Mutating a minibinder against a universal stress protein

The target is a universal stress protein from Chlorobiaceae.

Target sequence: MKRGKKTILCPVDFSPGSEELLQYCSDMYGEDAEIIVLHAANPDTADREMQMKECLHIFSRYSDRLSIHHCEVRFALEYGPAWSVITGFAKKHAVDLIVIGSHGATGLTRLLVGSTAEKVMRQAPCAVMVLRLPEYRSPGIEASRAG

Starting binder sequence: QGFIIYENPKGNPAKVAVKKPEMLLPILPSLKDAVKNDPEKLKEIKEIEKEMSKKPPSQWDLKKIVEQFNEIFNQ

Here is the predicted structure of the unmutated complex.
């Protein structure tokens, strides 16, 4: 066990790219770092208990479907605007790196950095990596994602 | 702040924002992975790491180091 182990924050919005983002973090950092998977939930929800149960089911599915059992992975749910939740969490937990997914547009554009990622890059107390994720495909999903 | 822009071995673009020299440390694994199949570029990155290790992070020239990494990735 290594003292001074790094902490990697992997914010997820449960979009199709979230699983690939987590798999990337586990492949890259999983042997040497703790990975925290964070979801920023809508603060205006009428039923937080229901939302927490739904998030826990999704987190359980990630644990079951991904090659992350070799990793020190924790799951966290916080309420608030995503960029604020992400940057606040990074400060509170002394996160060393935030890895945020983004979606590229069609092949006519470069890496599309959304407003959440832009705000996190400006506000975060640590390094921020924005990684382009593959676009979601229609039903009959191709196994084009490769680790 | 500095930005390092590269593609991983699968061709997926990444953009890394670093505001302070010490923020370079947690990204080094991803930079080396990005060029793991290119021995010359990997050697160049490792040379930068070696020069960095000669000084504490407070003495690193962040702008110069970021430029060196971006030069490697844009060759």
């Amino acid at each position: 066990m290594k003292r001074g182990k790094k902490t990697i924050l992997c914010p997820v919005d449960f979009s199709p790219g979230s699983e690939e983002l987590l798999q990337y973090c586990s492949d890259m950092y999983g042997e040497d770092a703790e990975i925290i998977v964070l979801h920023a939930a809508n603060p205006d929800t009428a039923d937080r208990e229901m939302q927490m149960k739904e998030c826990l089911h999704i987190f359980s599915r990630y644990s079951d479907r991904l090659s992350i059992h070799h990793c020190e992975v924790r799951f966290a749910l916080e309420y608030g605007p995503a960029w604020s939740v992400i940057t606040g969490f990074a400060k509170k937990h002394a996160v060393d790196l935030i890895v945020i997914g983004s979606h590229g547009a069609t092949g006519l554009t470069r890496l599309l950095v959304g407003s959440t990622a832009e705000k996190v890059m400006r506000q975060a107390p640590c390094a921020v990596m924005v990684l382009r994720l593959p676009e979601y495909r229609s039903p009959g999903i191709e196994a084009s994602r490769a680790g | 702040q500095g930005f390092i822009i590269y593609e991983n071995p699968k061709g997926n673009p990444a953009k890394v924002a670093v505001k302070k020299p010490e923020m370079l440390l947690p990204i080094l694994p991803s930079l080396k992975d990005a060029v793991k199949n290119d021995p010359e570029k990997l050697k160049e990155i490792k040379e930068i790491e070696k020069e960095m290790s000669k000084k504490p992070p407070s003495q690193w020239d962040l702008k110069k180091i970021v430029e060196q990494f971006n030069e490697i990735f844009n060759q």

All structures and effects described here are a model's predictions, plausible but untested by experiment.

Round 1 makes A17→D and V18→A in the binder's second strand, and predicted binding is greatly reduced. In the starting design, which serves as the parent until a variant improves on it, A17 rests against target M121 and forms a backbone hydrogen bond with target V128, while V18 only grazes target A127. The variant cannot be placed reliably on the target. A carboxylate beside a nonpolar methionine is a plausible cause, though the smaller side chain at 18 may contribute.

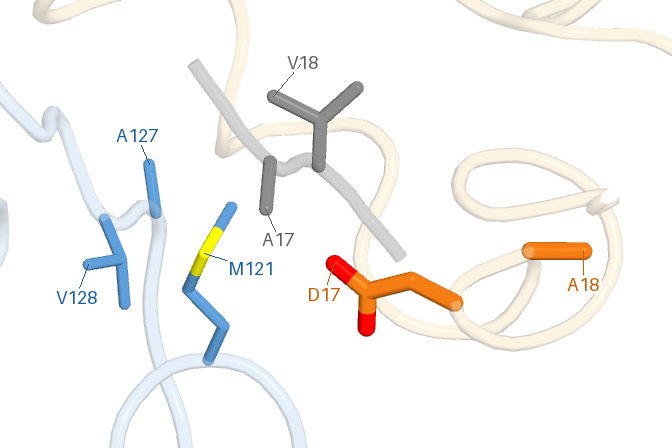
A17→D and V18→A overlaid on the parent's pose near target M121, A127 and V128, with old side chains gray, new ones orange and target residues blue. Only one of the repeated predictions is pictured each time, with dashes for its possible hydrogen bonds; a bond that most other predictions lack is treated as absent in the text.

Round 2 tries the loop mutations K10→F and K19→A, which are expected to hurt badly. Binder K10 has no lasting contact with the target, but K19 lies against target R122 and hydrogen-bonds to the backbone of M121, R122 and A124. Lysine suits this spot, where a helix ends and typically leaves carbonyls exposed. Alanine cannot make those bonds, which may be why the model finds no dependable binding mode.

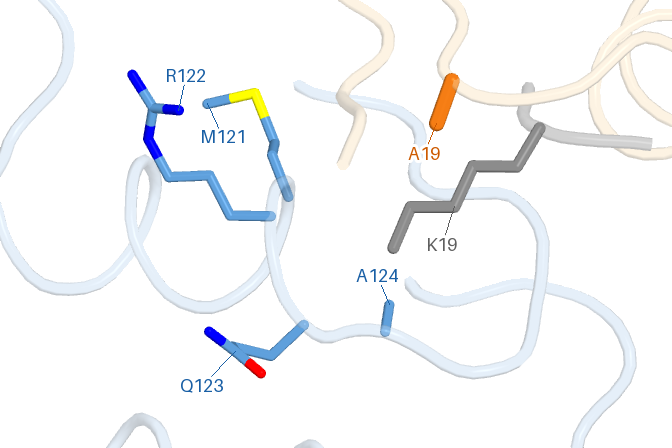
K19→A beside target M121, R122, Q123 and A124.

In round 3, N12→R and K15→I in the second strand are predicted to boost binding. Binder N12 only brushes the target, whereas the longer, positive arginine forms a salt bridge with target E20 and leans on P134. Binder position 15 keeps its backbone hydrogen bond to target V130, while its packing moves from target M121 to L111, a natural partner for a nonpolar, strand-favoring isoleucine. Either mutation could supply the gain, and both pass into the new parent.

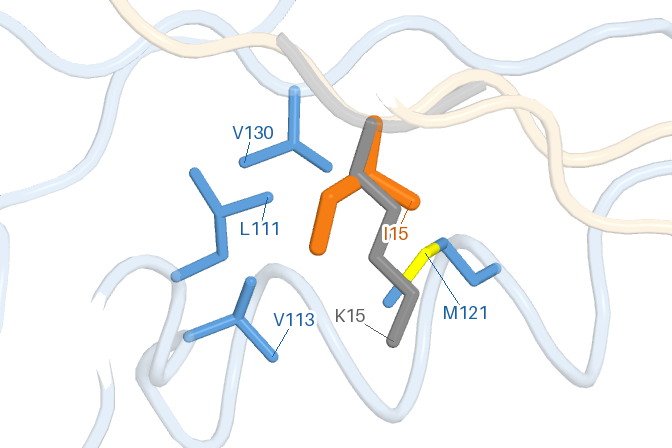
K15→I among target L111, V113, M121 and V130.

Round 4 introduces V16→I and S30→A, and predicted binding is essentially unchanged. Binder V16 sits against target M129, which the isoleucine only skims despite its extra carbon. In the binder's first helix, replacing the loosely engaged S30 with alanine adds packing on that same methionine, and binder I15 also settles against target V130. Small gains and losses may cancel, and neither mutation is kept.

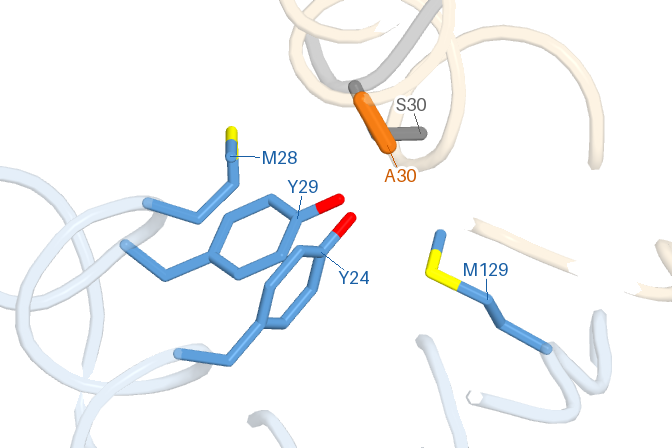
S30→A facing target Y24, M28, Y29 and M129.

With V16→T and A17→K in round 5, the modelled interaction gets much weaker. Threonine puts a hydroxyl where binder V16 meets target M129, and lysine puts a long, charged chain where A17 meets target M121. No convincing complex emerges, so the parent stays. Both mutations add polarity to nonpolar contacts, which probably disfavors the pairing of the binder's strand with the target's.

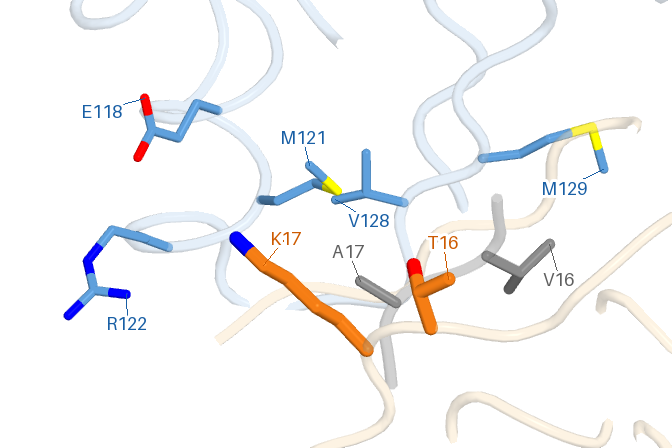
A17→K and V16→T overlaid on the parent's pose, with target E118, M121, R122, V128 and M129.

Round 6 pairs A17→V with K19→N, giving a design that is less likely to bind, by the model. Valine preserves alanine's packing on target M121 and its backbone bond to V128, and binder F3 moves against M121 too. The shorter asparagine, however, loses the lysine's hydrogen bonds to the target backbone at M121, R122 and A124. That points to binder position 19 as the likelier source of the loss, and both mutations are dropped.

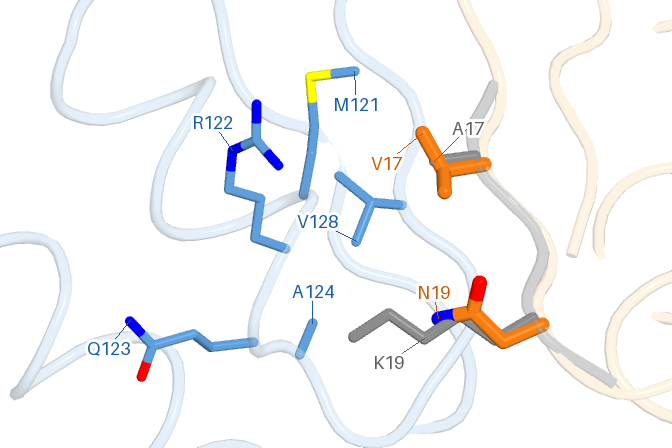
A17→V and K19→N near target M121, R122, A124 and V128.

Round 7 combines N8→Q, I15→E, A17→Y and K19→E, and is predicted to diminish binding severely. The model cannot settle on a placement, so only the parent's contacts offer clues. Glutamate at binder position 15 brings charge to target L111, tyrosine at 17 may crowd target M121, and glutamate at 19 cannot donate hydrogen bonds to backbone carbonyls. Even the light contact of binder N8 with target Y24 and L131 could matter.

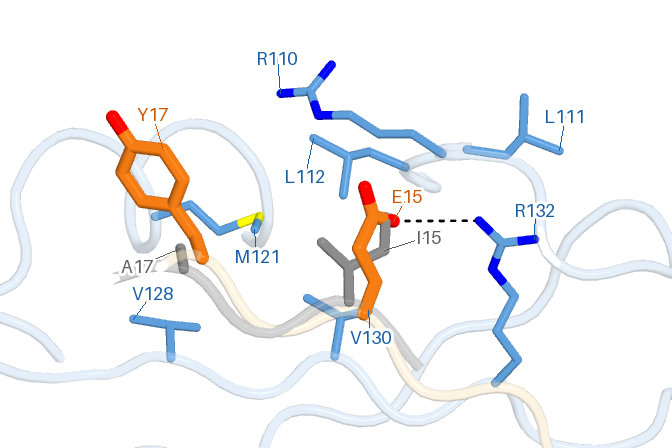
I15→E and A17→Y with target L111, M121, V128 and V130.

Round 8 brings E7→P and P13→S, and predicted binding falls sharply. Serine keeps the backbone hydrogen bond to target R132 but loses the proline ring's packing on L111 and R132. Binder position 7 stays off the target, though a proline there may distort the first strand. Binder K19 also loses its bond to target M121, and new contacts from binder P26 to target L97 and binder S30 to target Y24 do not compensate.

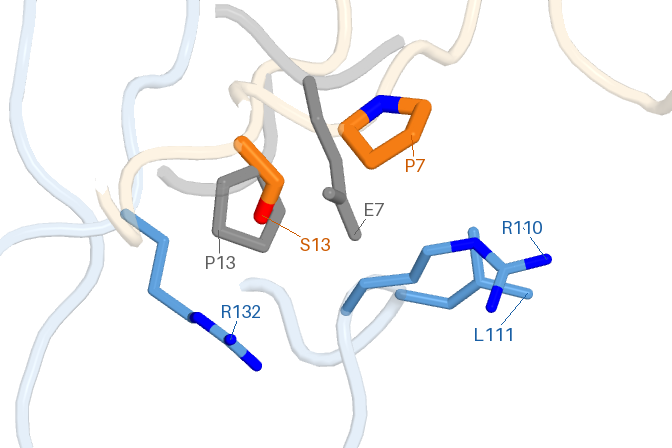
P13→S and E7→P, shown with target R110, L111 and R132.

In round 9, Q1→M and F3→M leave the modelled interaction about as strong as before. Binder position 1 remains at the fringe of target M121, while the flexible methionine at 3 fits against it more closely than phenylalanine does. Elsewhere, binder P29 loses its packing on target Y29. The exchange brings no net benefit, and the parent is retained.

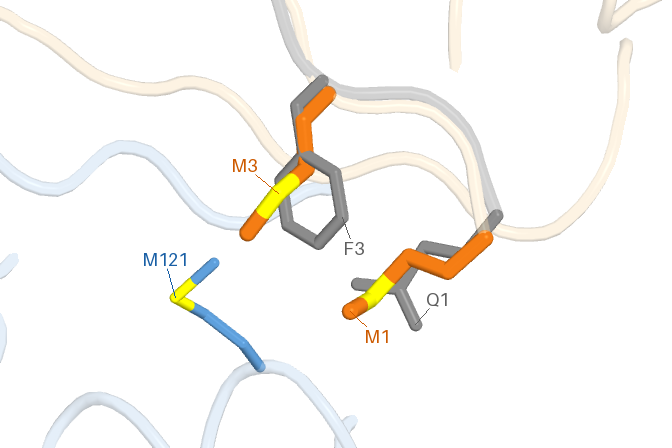
F3→M and Q1→M next to target M121.

Round 10 places Y6→R and N8→I in the first strand, a pair expected to hurt considerably. Both original residues lightly touch target Y24, and neither replacement holds a contact. The binder shifts: its R12 loses target E20 and P134, its P13 gives up the backbone bond to target R132 and meets M129, and its A14 now bonds to target V130. This suggests a slipped strand pairing, so Y6, N8 or both may help to position the second strand.

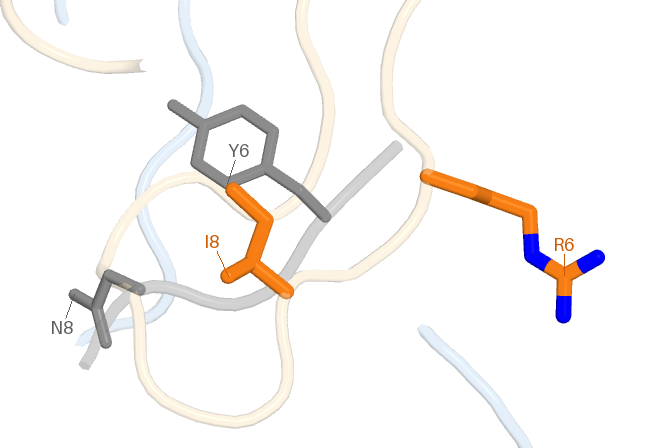
N8→I and Y6→R, with the parent binder overlaid on the variant's pose.

Round 11 makes Q1→E, I5→R, I15→Q and V16→F, and by the model the variant is far less likely to bind. The contacts do not explain this. Binder Q15 still meets target L111 and V130, F16 reaches target L97 as well as M129, and A14 gains packing on target L131, while E1 and R5 make no stable contact. Polarity at 15, bulk at 16 or a disturbed binder fold could each be responsible.

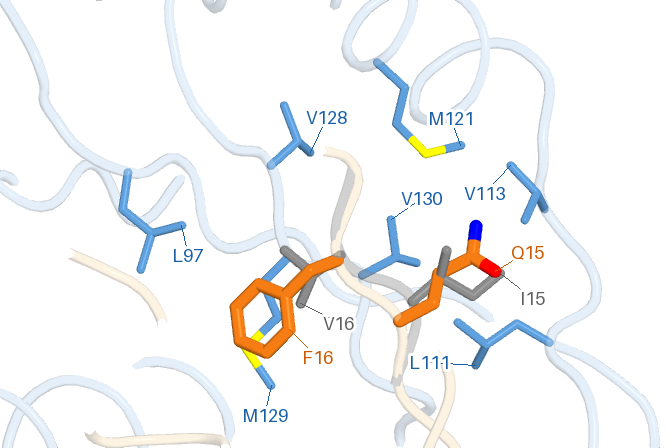
I15→Q and V16→F among target L97, L111, M129 and V130.

After A14→Y, I15→V, M23→T and S30→M in round 12, predicted binding is much reduced, and the complex has no trustworthy arrangement. In the parent, the small A14 lies close to target L111, V130 and L131, and S30 close to target Y24, M28, Y29 and M129, so larger side chains may not fit. Shortening binder I15 and M23 could also cost packing, the former on target L111 and the latter on C126 and A127.

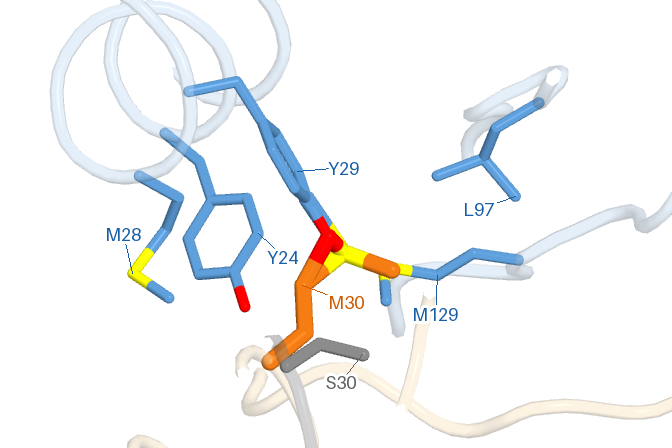
S30→M with target Y24, M28, Y29, L97 and M129.

Round 13 tests I5→Q and S30→N, and the modelled interaction weakens greatly. Binder Q5 grazes target L112, where the isoleucine has no regular partner, and N30 exchanges serine's light contacts for a hydrogen bond to the backbone of target M28. These contacts belong to a different binding pose, however, so they cannot be read as additions to the parent's interface. Which mutation moves the binder is unclear.

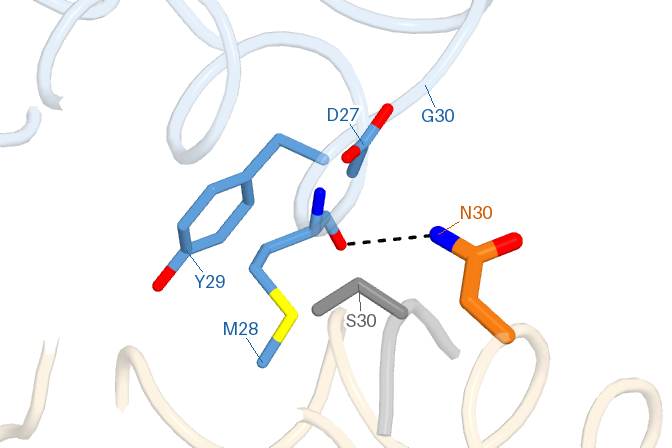
S30→N near target D27, M28, Y29 and G30, with the parent binder overlaid on the variant's pose.

In round 14, E7→D, I15→W, A17→D and K19→W are predicted to diminish binding steeply. No reliable complex is found, and the round 3 design remains the parent. Aspartate at binder position 17 again brings charge toward target M121. Tryptophan at 19 removes the amine that bonds to the end of the target helix, and at 15 it may be too large beside target L111. Any of these could account for the loss.

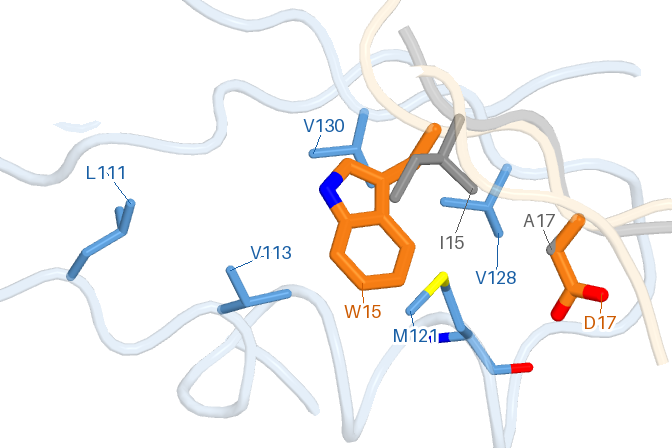
I15→W and A17→D near target L111, V113, M121, V128 and V130.

Round 15 combines Q1→E, A14→V, M23→Q and S30→A, and predicted binding is improved. Binder Q23 keeps methionine's packing on target C126 and A127, and its amide adds a hydrogen bond to the backbone of P125. Binder V14 and A30 replace glancing contacts with nonpolar packing on target M129 and M28 respectively, while E1 has no firm partner. Since S30→A brings no net gain alongside V16→I in round 4, positions 14 and 23 are the more appealing explanations, but neither is isolated. All four mutations enter the new parent.

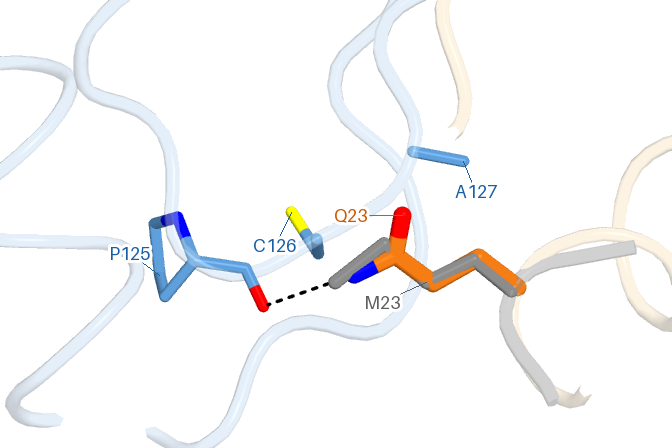
M23→Q beside target P125, C126 and A127.

Round 16 tries I15→M, V16→I, Q23→H and K50→A, which together are expected neither to help nor to hurt. Binder M15 adds packing on target L111 and M121 while keeping the backbone bond to V130, and I16 rests on target M129 as valine does. Histidine reproduces glutamine's contacts, including the bond to target P125. Binder position 50 stays out of contact, and binder P26 picks up target D96. The extra packing yields no clear advantage, so the parent stands.

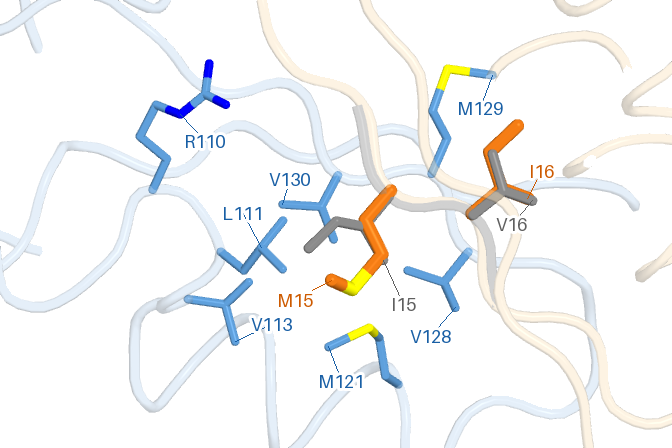
I15→M and V16→I among target L111, M121, M129 and V130.

With Y6→F, P9→A, Q23→H and F73→L in round 17, predicted binding stays about level. Binder H23 still lies against target C126 and A127, but here lacks the bond to P125. Binder F6 loses tyrosine's faint contacts, and positions 9 and 73 remain unengaged. New packing of binder N8 on target Y24, and of binder I27 and A30 on target M129, may offset the missing bond. These mutations are not carried forward.

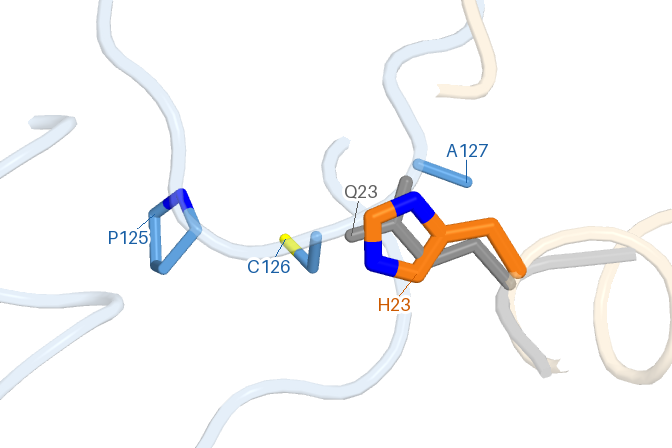
Q23→H beside target P125, C126 and A127.

The best design overall comes from round 15. It carries Q1→E, N12→R, A14→V, K15→I, M23→Q and S30→A, and its predicted binding is much improved over the start, with a confidently modelled interface.

Final binder sequence: EGFIIYENPKGRPVIVAVKKPEQLLPILPALKDAVKNDPEKLKEIKEIEKEMSKKPPSQWDLKKIVEQFNEIFNQ

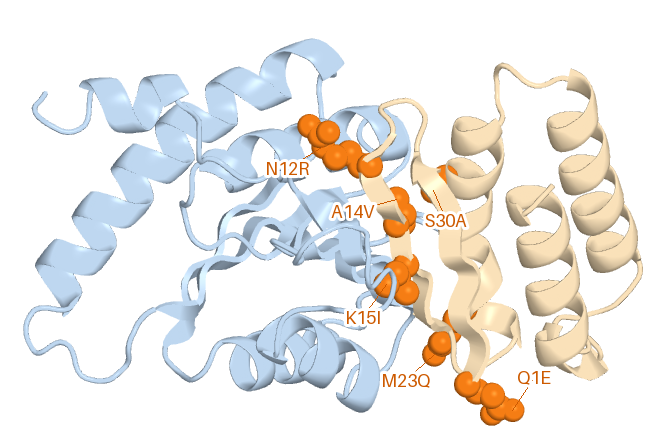
The final complex, with the target pale blue, the binder pale orange and side chains that differ from the start as orange spheres.

The predictions favor a binder whose second strand pairs with the target's, through backbone bonds from binder positions 13, 15 and 17 to target R132, V130 and V128. Along that strand they favor arginine at 12 to reach target E20, proline at 13 against target R132, and valines at 14 and 16 on target M129. Position 15 suits a medium-sized nonpolar residue such as isoleucine or methionine, and 17 suits alanine against target M121. Just beyond, binder K19 bonds to the end of a target helix. Every variant that replaces A17 or K19 fares worse in the model, although always with other mutations present.

In the binder's first helix, the predictions favor a side chain at 23 that can both pack on target C126 and A127 and donate a hydrogen bond to P125, such as glutamine, with histidine apparently tolerated. Binder P26, P29, A30 and D33 cover the patch formed by target M28, Y29 and L97. The model's results argue against charge or large side chains at binder position 17, polar replacements for I15 or V16, aromatic rings at 14 to 16, and larger residues at 30. They also discourage drastic substitutions at 5 to 8 in the first strand, which makes little contact with the target but may hold the binding strand in place.